# Recognition of KhpA by an antibody Fv

The target was the bacterial RNA-binding protein KhpA: MREFLEFVVRQLVDSPDEAIITEIPSGKTIIFRLQLRQSDIGRVIGRNGQTIQAIRALLSSSASRHGQRAALEIVE

The starting Fv, numbered sequentially along each chain, was: VH: EVQLVQSGAEVKKPGASVKVSCKASGYIFSDYVFHWVRQAPGQGLEWIGGIIAGLDITFYRRKFQGRVTMTADTSTSTVYMELSSLRSEDTAVYYCARATGSNPAYGYWGQGTLVTVSS VL: DVQVTQSPSSLSASVGDRVTITCRSSESVDDPDRYLYLSWYLHKPGKAPQLLIYEISNRYSGVPDRFSGSGSGTDFTLTISSLQPEDFATYYCQQSNIGHATFGQGTKVEIK

In silico complex, binder last:
């Protein structure tokens, strides 16, 4: 899950060195914190949030196969 | 008619936490983004963060990261903002707002919640 | 960080005056990969902010014709063609997308 997220985010942003992905376990939930440069937020979010919602859907699908929930926390 | 109703005013001491609620009524899709904006005395509007209700996706201004938690309860159509480790600089009116469908502009606003942090 | 700057910070005007407020952003709304939007709000003490203009020039529902917005790129203008008594307030421009928002510092419009 984290490797997928890291790969996708680094492909979307202009400043991949400023993109920090942190995995925070919280019971059955895994929180993925994305710290991004402000100018890169839109690149990860996409038009009308379509990109970030697709990323979340894939993470959620993967997490449920392991009995877990995925949450996204984007920090700018 | 969409209406956002916030919880009442709070007085807190430095170091405490506050949790403000924002109940949405009327027709609201669970996929809408709710935002929190504050105004300290003599200051302008400051965006704190937002949440896509029902999708476990949150957005925070880095300044507030580590102190802010935004949650939603889709069964009651209520969003929450919790701010911890309060300082006197956190004294402000806190607003919830909702985006206007396909545009991120904030068409719907709560009435505001005054949070006062004093020793 | 994104910077959004309004001019002037305050102004005095009379009922019937034409008022112009400018907004400049450090980031262009024309960048196709960032999905940035520009909007204007009115804010009176003791009341919630009210959306006036979205997507640079579109009046929000119920907003009178005297309010108009224009601009492109990094430079934007809110115009009030004939100031009314209820228009004395602080005005904010905002550059935003779904996961980000930056407000200008505000422009206070006061009665002369």
């Amino acid at each position: 899950m984290r490797e997928f997220l890291e790969f996708v985010v680094r492909q979307l942003v202009d400043s991949p060195d400023e993109a920090i992905i942190t995995e925070i376990p919280s019971g059955k939930t895994i929180i993925f914190r994305l710290q991004l440069r402000q100018s890169d937020i839109g690149r990860v979010i996409g038009r009308n949030g379509q990109t970030i919602q697709a990323i979340r859907a894939l993470l959620s699908s993967s997490a449920s196969r392991h009995g877990q929930r995925a949450a996204l926390e984007i920090v700018e | 008619e969409v209406q956002l109703v916030q919880s009442g005013a709070e007085v807190k001491k430095p170091g405490a936490s506050v949790k403000v609620s924002c109940k949405a009524s009327g027709y609201i899709f669970s996929d809408y983004v709710f935002h929190w904006v504050r105004q300290a005395p003599g200051q302008g509007l400051e965006w704190i963060g937002g949440i896509i209700a029902g999708l476990d996706i949150t957005f925070y201004r880095r300044k507030f990261q580590g102190r802010v938690t935004m949650t939603a309860d889709t069964s009651t159509s209520t969003v929450y903002m919790e701010l911890s480790s309060l300082r006197s600089e956190d004294t402000a009116v806190y607003y919830c707002a909702r985006a206007t469908g396909s545009n991120p502009a904030y068409g719907y606003w709560g009435q505001g919640t005054l949070v006062t942090v004093s020793s | 960080d994104v910077q959004v700057t309004q001019s002037p910070s305050s102004l005095s005007a009379s009922v019937g005056d034409r008022v112009t407020i400018t907004c400049r952003s450090s980031e262009s709304v024309d960048d196709p990969d960032r999905y940035l939007y520009l909007s204007w709000y009115l804010h009176k003490p003791g009341k919630a902010p009210q959306l006036l203009i979205y997507e640079i020039s579109n009046r929000y529902s119920g907003v009178p014709d005297r309010f108009s917005g224009s601009g492109s790129g990094t430079d934007f203008t809110l115009t009030i063609s004939s100031l009314q008594p209820e228009d004395f307030a602080t005005y904010y421009c905002q550059q935003s997308n779904i996961g980000h928002a930056t407000f200008g510092q505000g422009t206070k419009v006061e009665i002369k």

No binding was measured, and all structures and outcomes described here are computed predictions.

## The light-chain loops and heavy CDR-H2

The first candidate combined light D31->Y and light Y35->D, and predicted affinity fell against the starting design, the initial reference. In CDR-L1, light D31 had formed a salt bridge with target R43, while light Y35 had lain against the target loop at G46 and R47. The new tyrosine found no lasting partner, and the new aspartate only grazed G46. Either loss could have mattered, and neither mutation was kept.

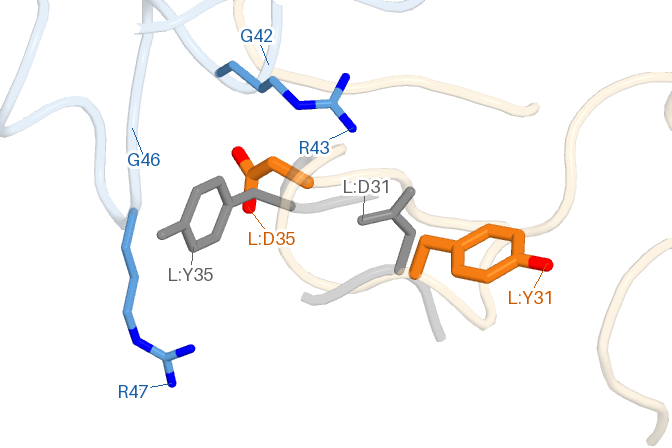
Light D31->Y and Y35->D beside target G42, R43, G46 and R47, with old side chains gray, new ones orange and target residues blue. Each close-up shows one of several predicted models, with close polar atoms joined by dashes; the text counts only contacts that most of the models share.

With heavy I57->V and light Y37->H, predicted affinity fell sharply. Heavy I57, in CDR-H2, had nestled between target helix residues I52, Q53 and R56 and strand residue L72. Valine, one carbon smaller, reached only R56 and L72. Light position 37, in CDR-L1, had no stable target contact before or after. Poorer filling at heavy 57 was therefore the likelier cause, although the mutations were not separated.

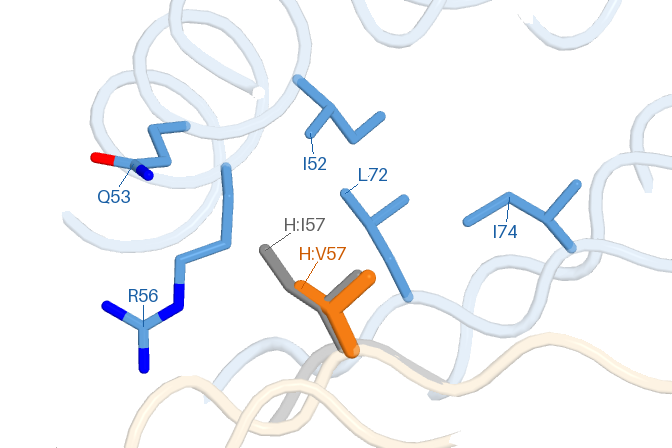
Heavy I57->V among target I52, Q53, R56, L72 and I74.

Light H100->S, in CDR-L3, raised predicted affinity. Histidine had rested on target Q38 and hydrogen-bonded to target E76, whereas serine hydrogen-bonded to both. Target Q38 also gained packing from light V2 and a hydrogen bond from light T102. The smaller polar side chain probably let Q38 settle more closely against the light chain. This candidate became the reference.

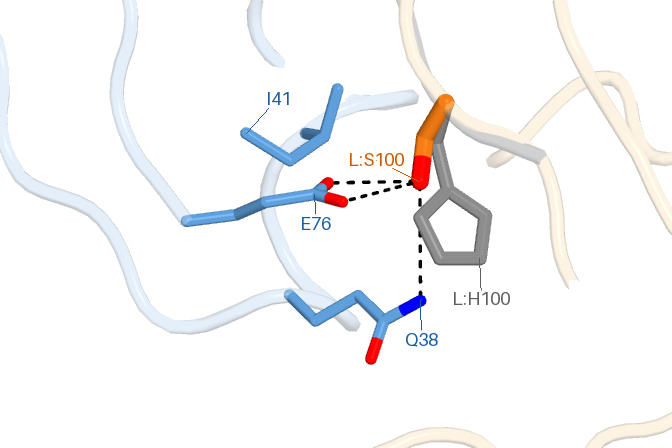
Light H100->S with target Q38, I41 and E76.

Heavy L55->Q and light Y60->A came together, and predicted affinity rose. In CDR-H2, glutamine preserved leucine's contact with target Q53 and its backbone hydrogen bond to target R56, while its amide added a hydrogen bond to Q53. Light position 60, in CDR-L2, made no consistent target contact in either form, and elsewhere a salt bridge from light R34 to target D14 disappeared. The polar match at Q53 was a plausible benefit, but neither mutation could be credited alone. Both passed into the reference.

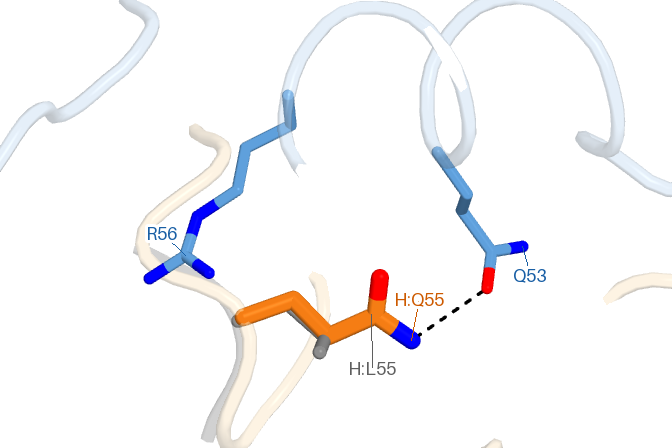
Heavy L55->Q beside target Q53 and R56.

Light R34->P lowered predicted affinity. This CDR-L1 arginine had leaned on target S39 and R43 and hydrogen-bonded to the S39 backbone. Proline only skimmed S39, G42 and R43. Removing a positive charge near R43 apparently did not make up for the lost contacts, and proline may also have constrained the loop.

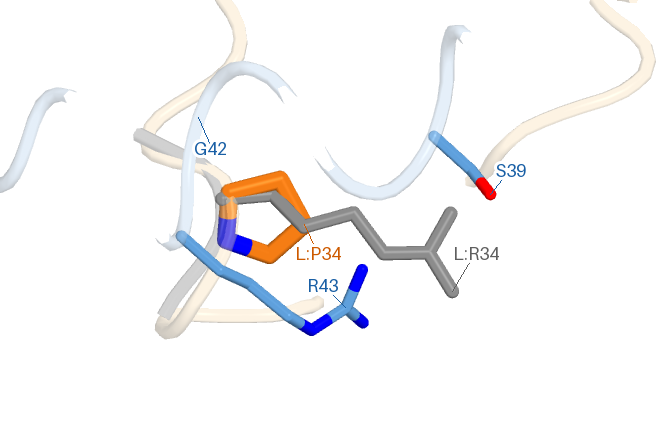
Light R34->P near target S39, G42 and R43.

## The target's strand edge and neighboring surfaces

After heavy D56->Y in CDR-H2, predicted affinity rose. Aspartate had formed a salt bridge with target R69 and touched A71. Tyrosine gave up the charge pair but lay against target R56, R69 and A71, keeping the backbone hydrogen bond with L72. An aromatic ring can pack along arginine's flat guanidinium group and aliphatic stem, which may have suited this patch better than an opposite charge did. The mutation joined the reference.

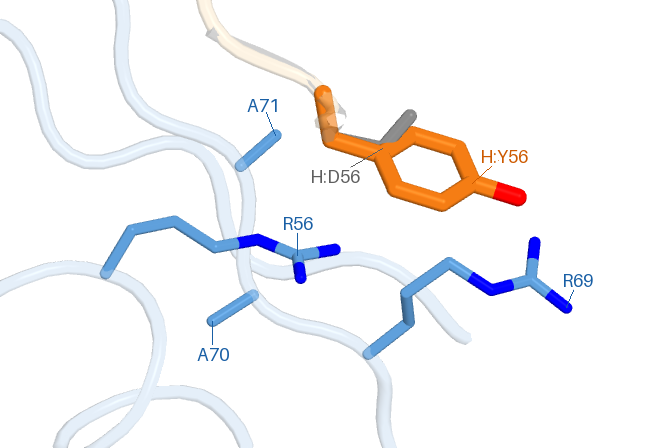
Heavy D56->Y with target R56, R69, A70 and A71.

Pairing light Y35->Q with light G99->D brought a steep fall in predicted affinity. Light Y35 had covered target G46 and R47, and light G99, in CDR-L3, had sat just within reach of target I41, I45 and E76. The candidate could not be placed reliably on the target, so its contacts offered no explanation. Loss of the ring was one possible cause; another was crowding an acid beside hydrophobic residues and a glutamate.

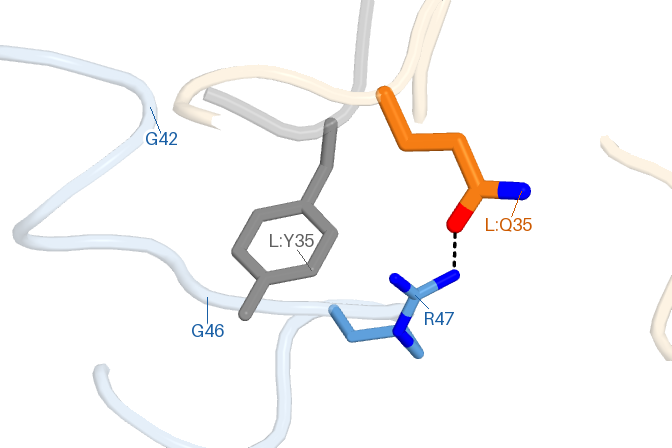
Light Y35->Q with target G42, G46 and R47.

The candidate carrying heavy F59->N and heavy G101->E showed a large fall in predicted affinity. In CDR-H2, phenylalanine had spanned target I45 and I74. Asparagine retained I74 and gained packing and a hydrogen bond at target E76, but lost I45. Light I98 also shifted from target I45 to N48. In CDR-H3, glycine had brushed target N48, while glutamate held no steady contact. Uncovering hydrophobic I45 seemed the main cost, though the glutamate could have contributed.

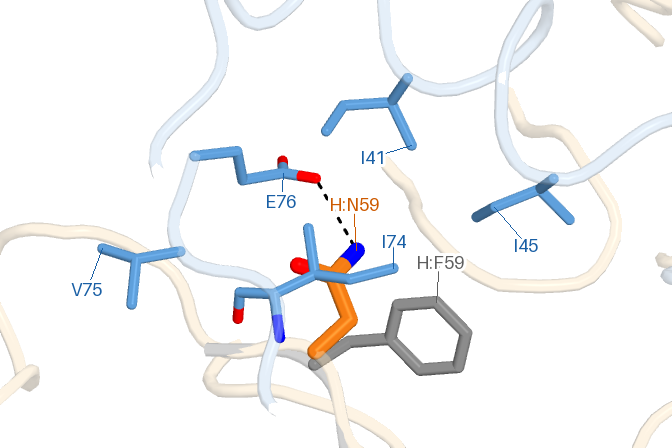
Heavy F59->N among target I41, I45, I74, V75 and E76.

Heavy I57->R, made alone, sent predicted affinity far below that of the reference. No trustworthy bound arrangement emerged, leaving arginine's contacts unknown. Isoleucine had fitted against target I52, Q53, R56 and L72, a partly hydrophobic site that was probably ill suited to a long, charged side chain. Together with the valine candidate, this suggested a need for both nonpolar character and a close fit.

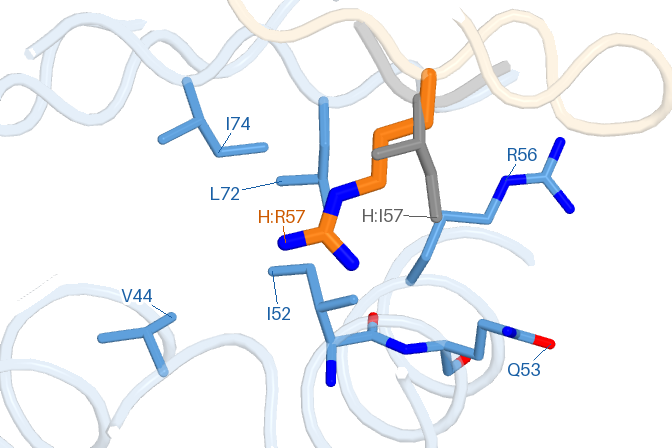
Heavy I57->R, overlaid on the reference pose, with target V44, I52, Q53, R56, L72 and I74.

## Around the target's Q38 and R43

When light R34->F accompanied light S100->R, predicted affinity fell. Phenylalanine stayed on target S39 but lost arginine's contact with R43. At light 100, serine's hydrogen bond to target E76 gave way to packing on I41 and E76 and a hydrogen bond to the Q38 backbone. The salt bridge from light D31 to target R43 vanished, as did the bond from light T102 to target Q38. These losses apparently outweighed added contacts of heavy Q55 with target Q53 and of light Y35 with target G42, but could not be assigned to one mutation.

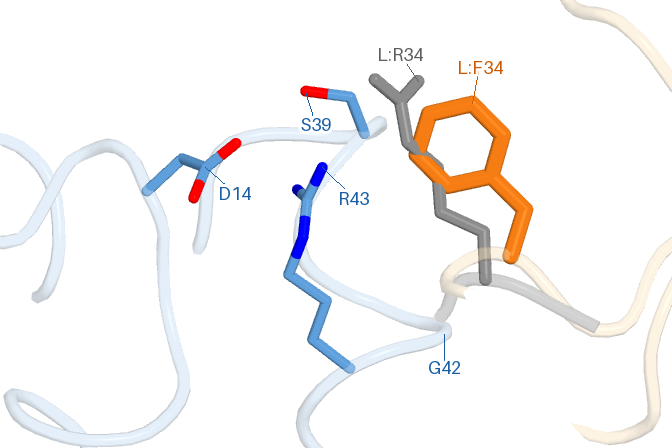
Light R34->F with target D14, S39, G42 and R43.

Heavy T58->S together with light D31->G lowered predicted affinity greatly. In CDR-H2, serine maintained the backbone pairing with target L72 and I74 but lacked threonine's side-chain hydrogen bond to the L72 backbone. Glycine removed the salt bridge to target R43, and light D33 also stopped packing against that arginine. Both candidates that replaced light D31 thus fared worse, consistent with a useful charge pair, although each carried another mutation.

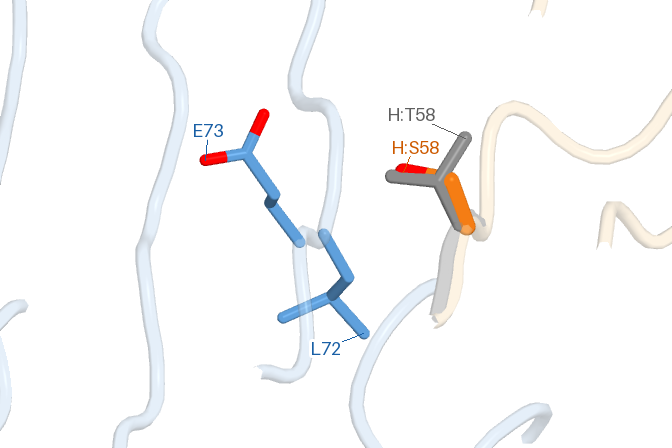
Heavy T58->S beside target L72 and E73.

## Beside the target's N48, S39 and R69

Heavy S102->T, in CDR-H3, left predicted affinity essentially unchanged. Serine had only grazed target N48, and threonine, with its extra methyl group, made fuller contact. So small a gain against a polar loop residue seemed to be worth little, and the reference kept serine.

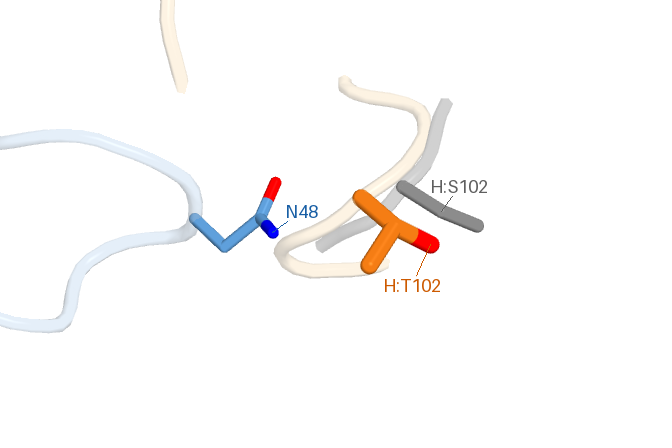
Heavy S102->T next to target N48.

With light E27->Q in CDR-L1, predicted affinity held about level. The neutral amide rested on target S39, which glutamate had scarcely reached, while light D33 lost its packing on target R43. These changes may have been minor or may have offset each other. The mutation was not carried forward.

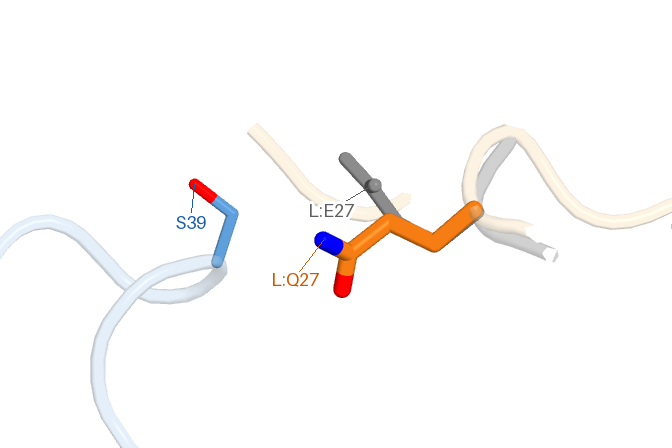
Light E27->Q next to target S39.

Heavy Y56->W made no appreciable difference to predicted affinity. Tryptophan kept the contacts with target R69 and A71 and the backbone bond to L72, but not the contact with R56. Either aromatic ring appeared adequate for this surface, and tyrosine stayed.

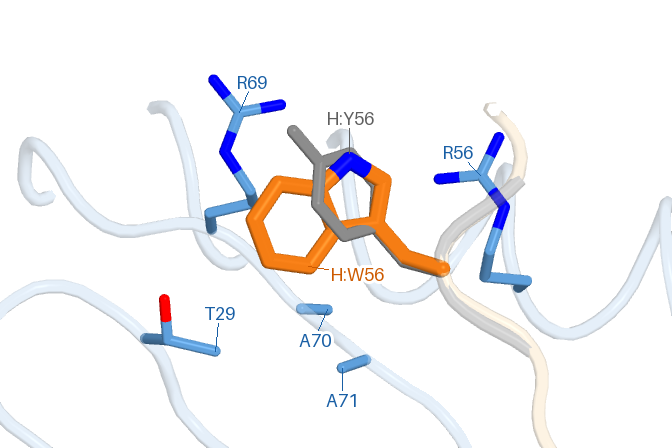
Heavy Y56->W with target T29, R56, R69, A70 and A71.

For heavy Y56->Q, predicted affinity fell. Glutamine still touched target A71 and paired with the L72 backbone, but lost both R56 and R69. Since tryptophan had done without R56 at no evident cost, aromatic packing on R69 was probably the more valuable feature.

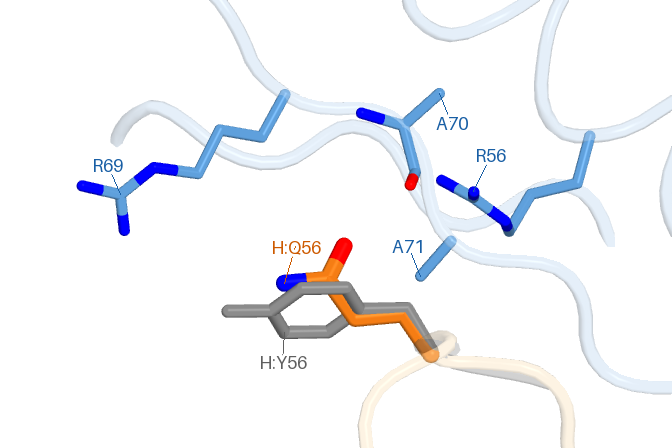
Heavy Y56->Q with target R56, R69, A70 and A71.

## The interface as a whole

The best design carried heavy L55->Q and D56->Y with light Y60->A and H100->S: VH: EVQLVQSGAEVKKPGASVKVSCKASGYIFSDYVFHWVRQAPGQGLEWIGGIIAGQYITFYRRKFQGRVTMTADTSTSTVYMELSSLRSEDTAVYYCARATGSNPAYGYWGQGTLVTVSS VL: DVQVTQSPSSLSASVGDRVTITCRSSESVDDPDRYLYLSWYLHKPGKAPQLLIYEISNRASGVPDRFSGSGSGTDFTLTISSLQPEDFATYYCQQSNIGSATFGQGTKVEIK

Its predicted affinity was far above that of the starting Fv, and its interface was modelled with confidence.

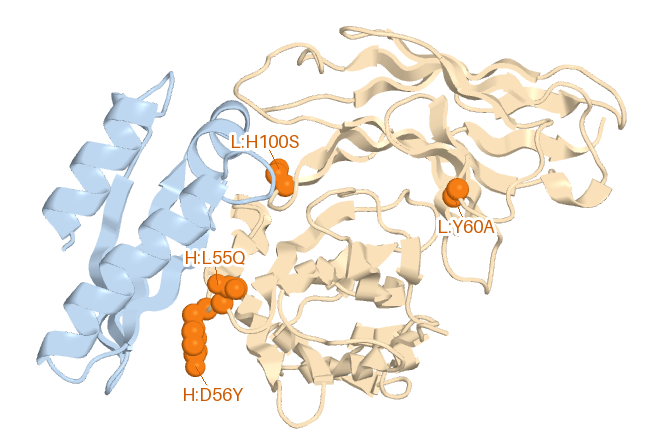
The whole final complex, with the target pale blue, the binder pale orange and side chains that differ from the start as orange spheres.

The predictions favored a binder that paired heavy residues 56, 58 and 60 backbone to backbone with the target from L72 to E76. Along that stretch, they preferred an aromatic ring at heavy 56 against target R69, and isoleucine at heavy 57 between the helix and strand. Paired mutations gave less direct support for threonine at heavy 58 and phenylalanine at heavy 59 over target I45 and I74. Glutamine was compatible with heavy 55, though its hydrogen bond to target Q53 did not persist in the final model.

On the light chain, the predictions favored small, polar serine at 100 near target Q38 and E76, and arginine at 34 along target S39 and R43. With the same caution about paired mutations, they supported an acid at light 31 facing target R43 and tyrosine at light 35 over target G46 and R47. The changes they argued against were shrinking or charging heavy 57, exchanging the contacting aromatic rings for polar side chains, putting proline at light 34, and stripping target R43 of its partners.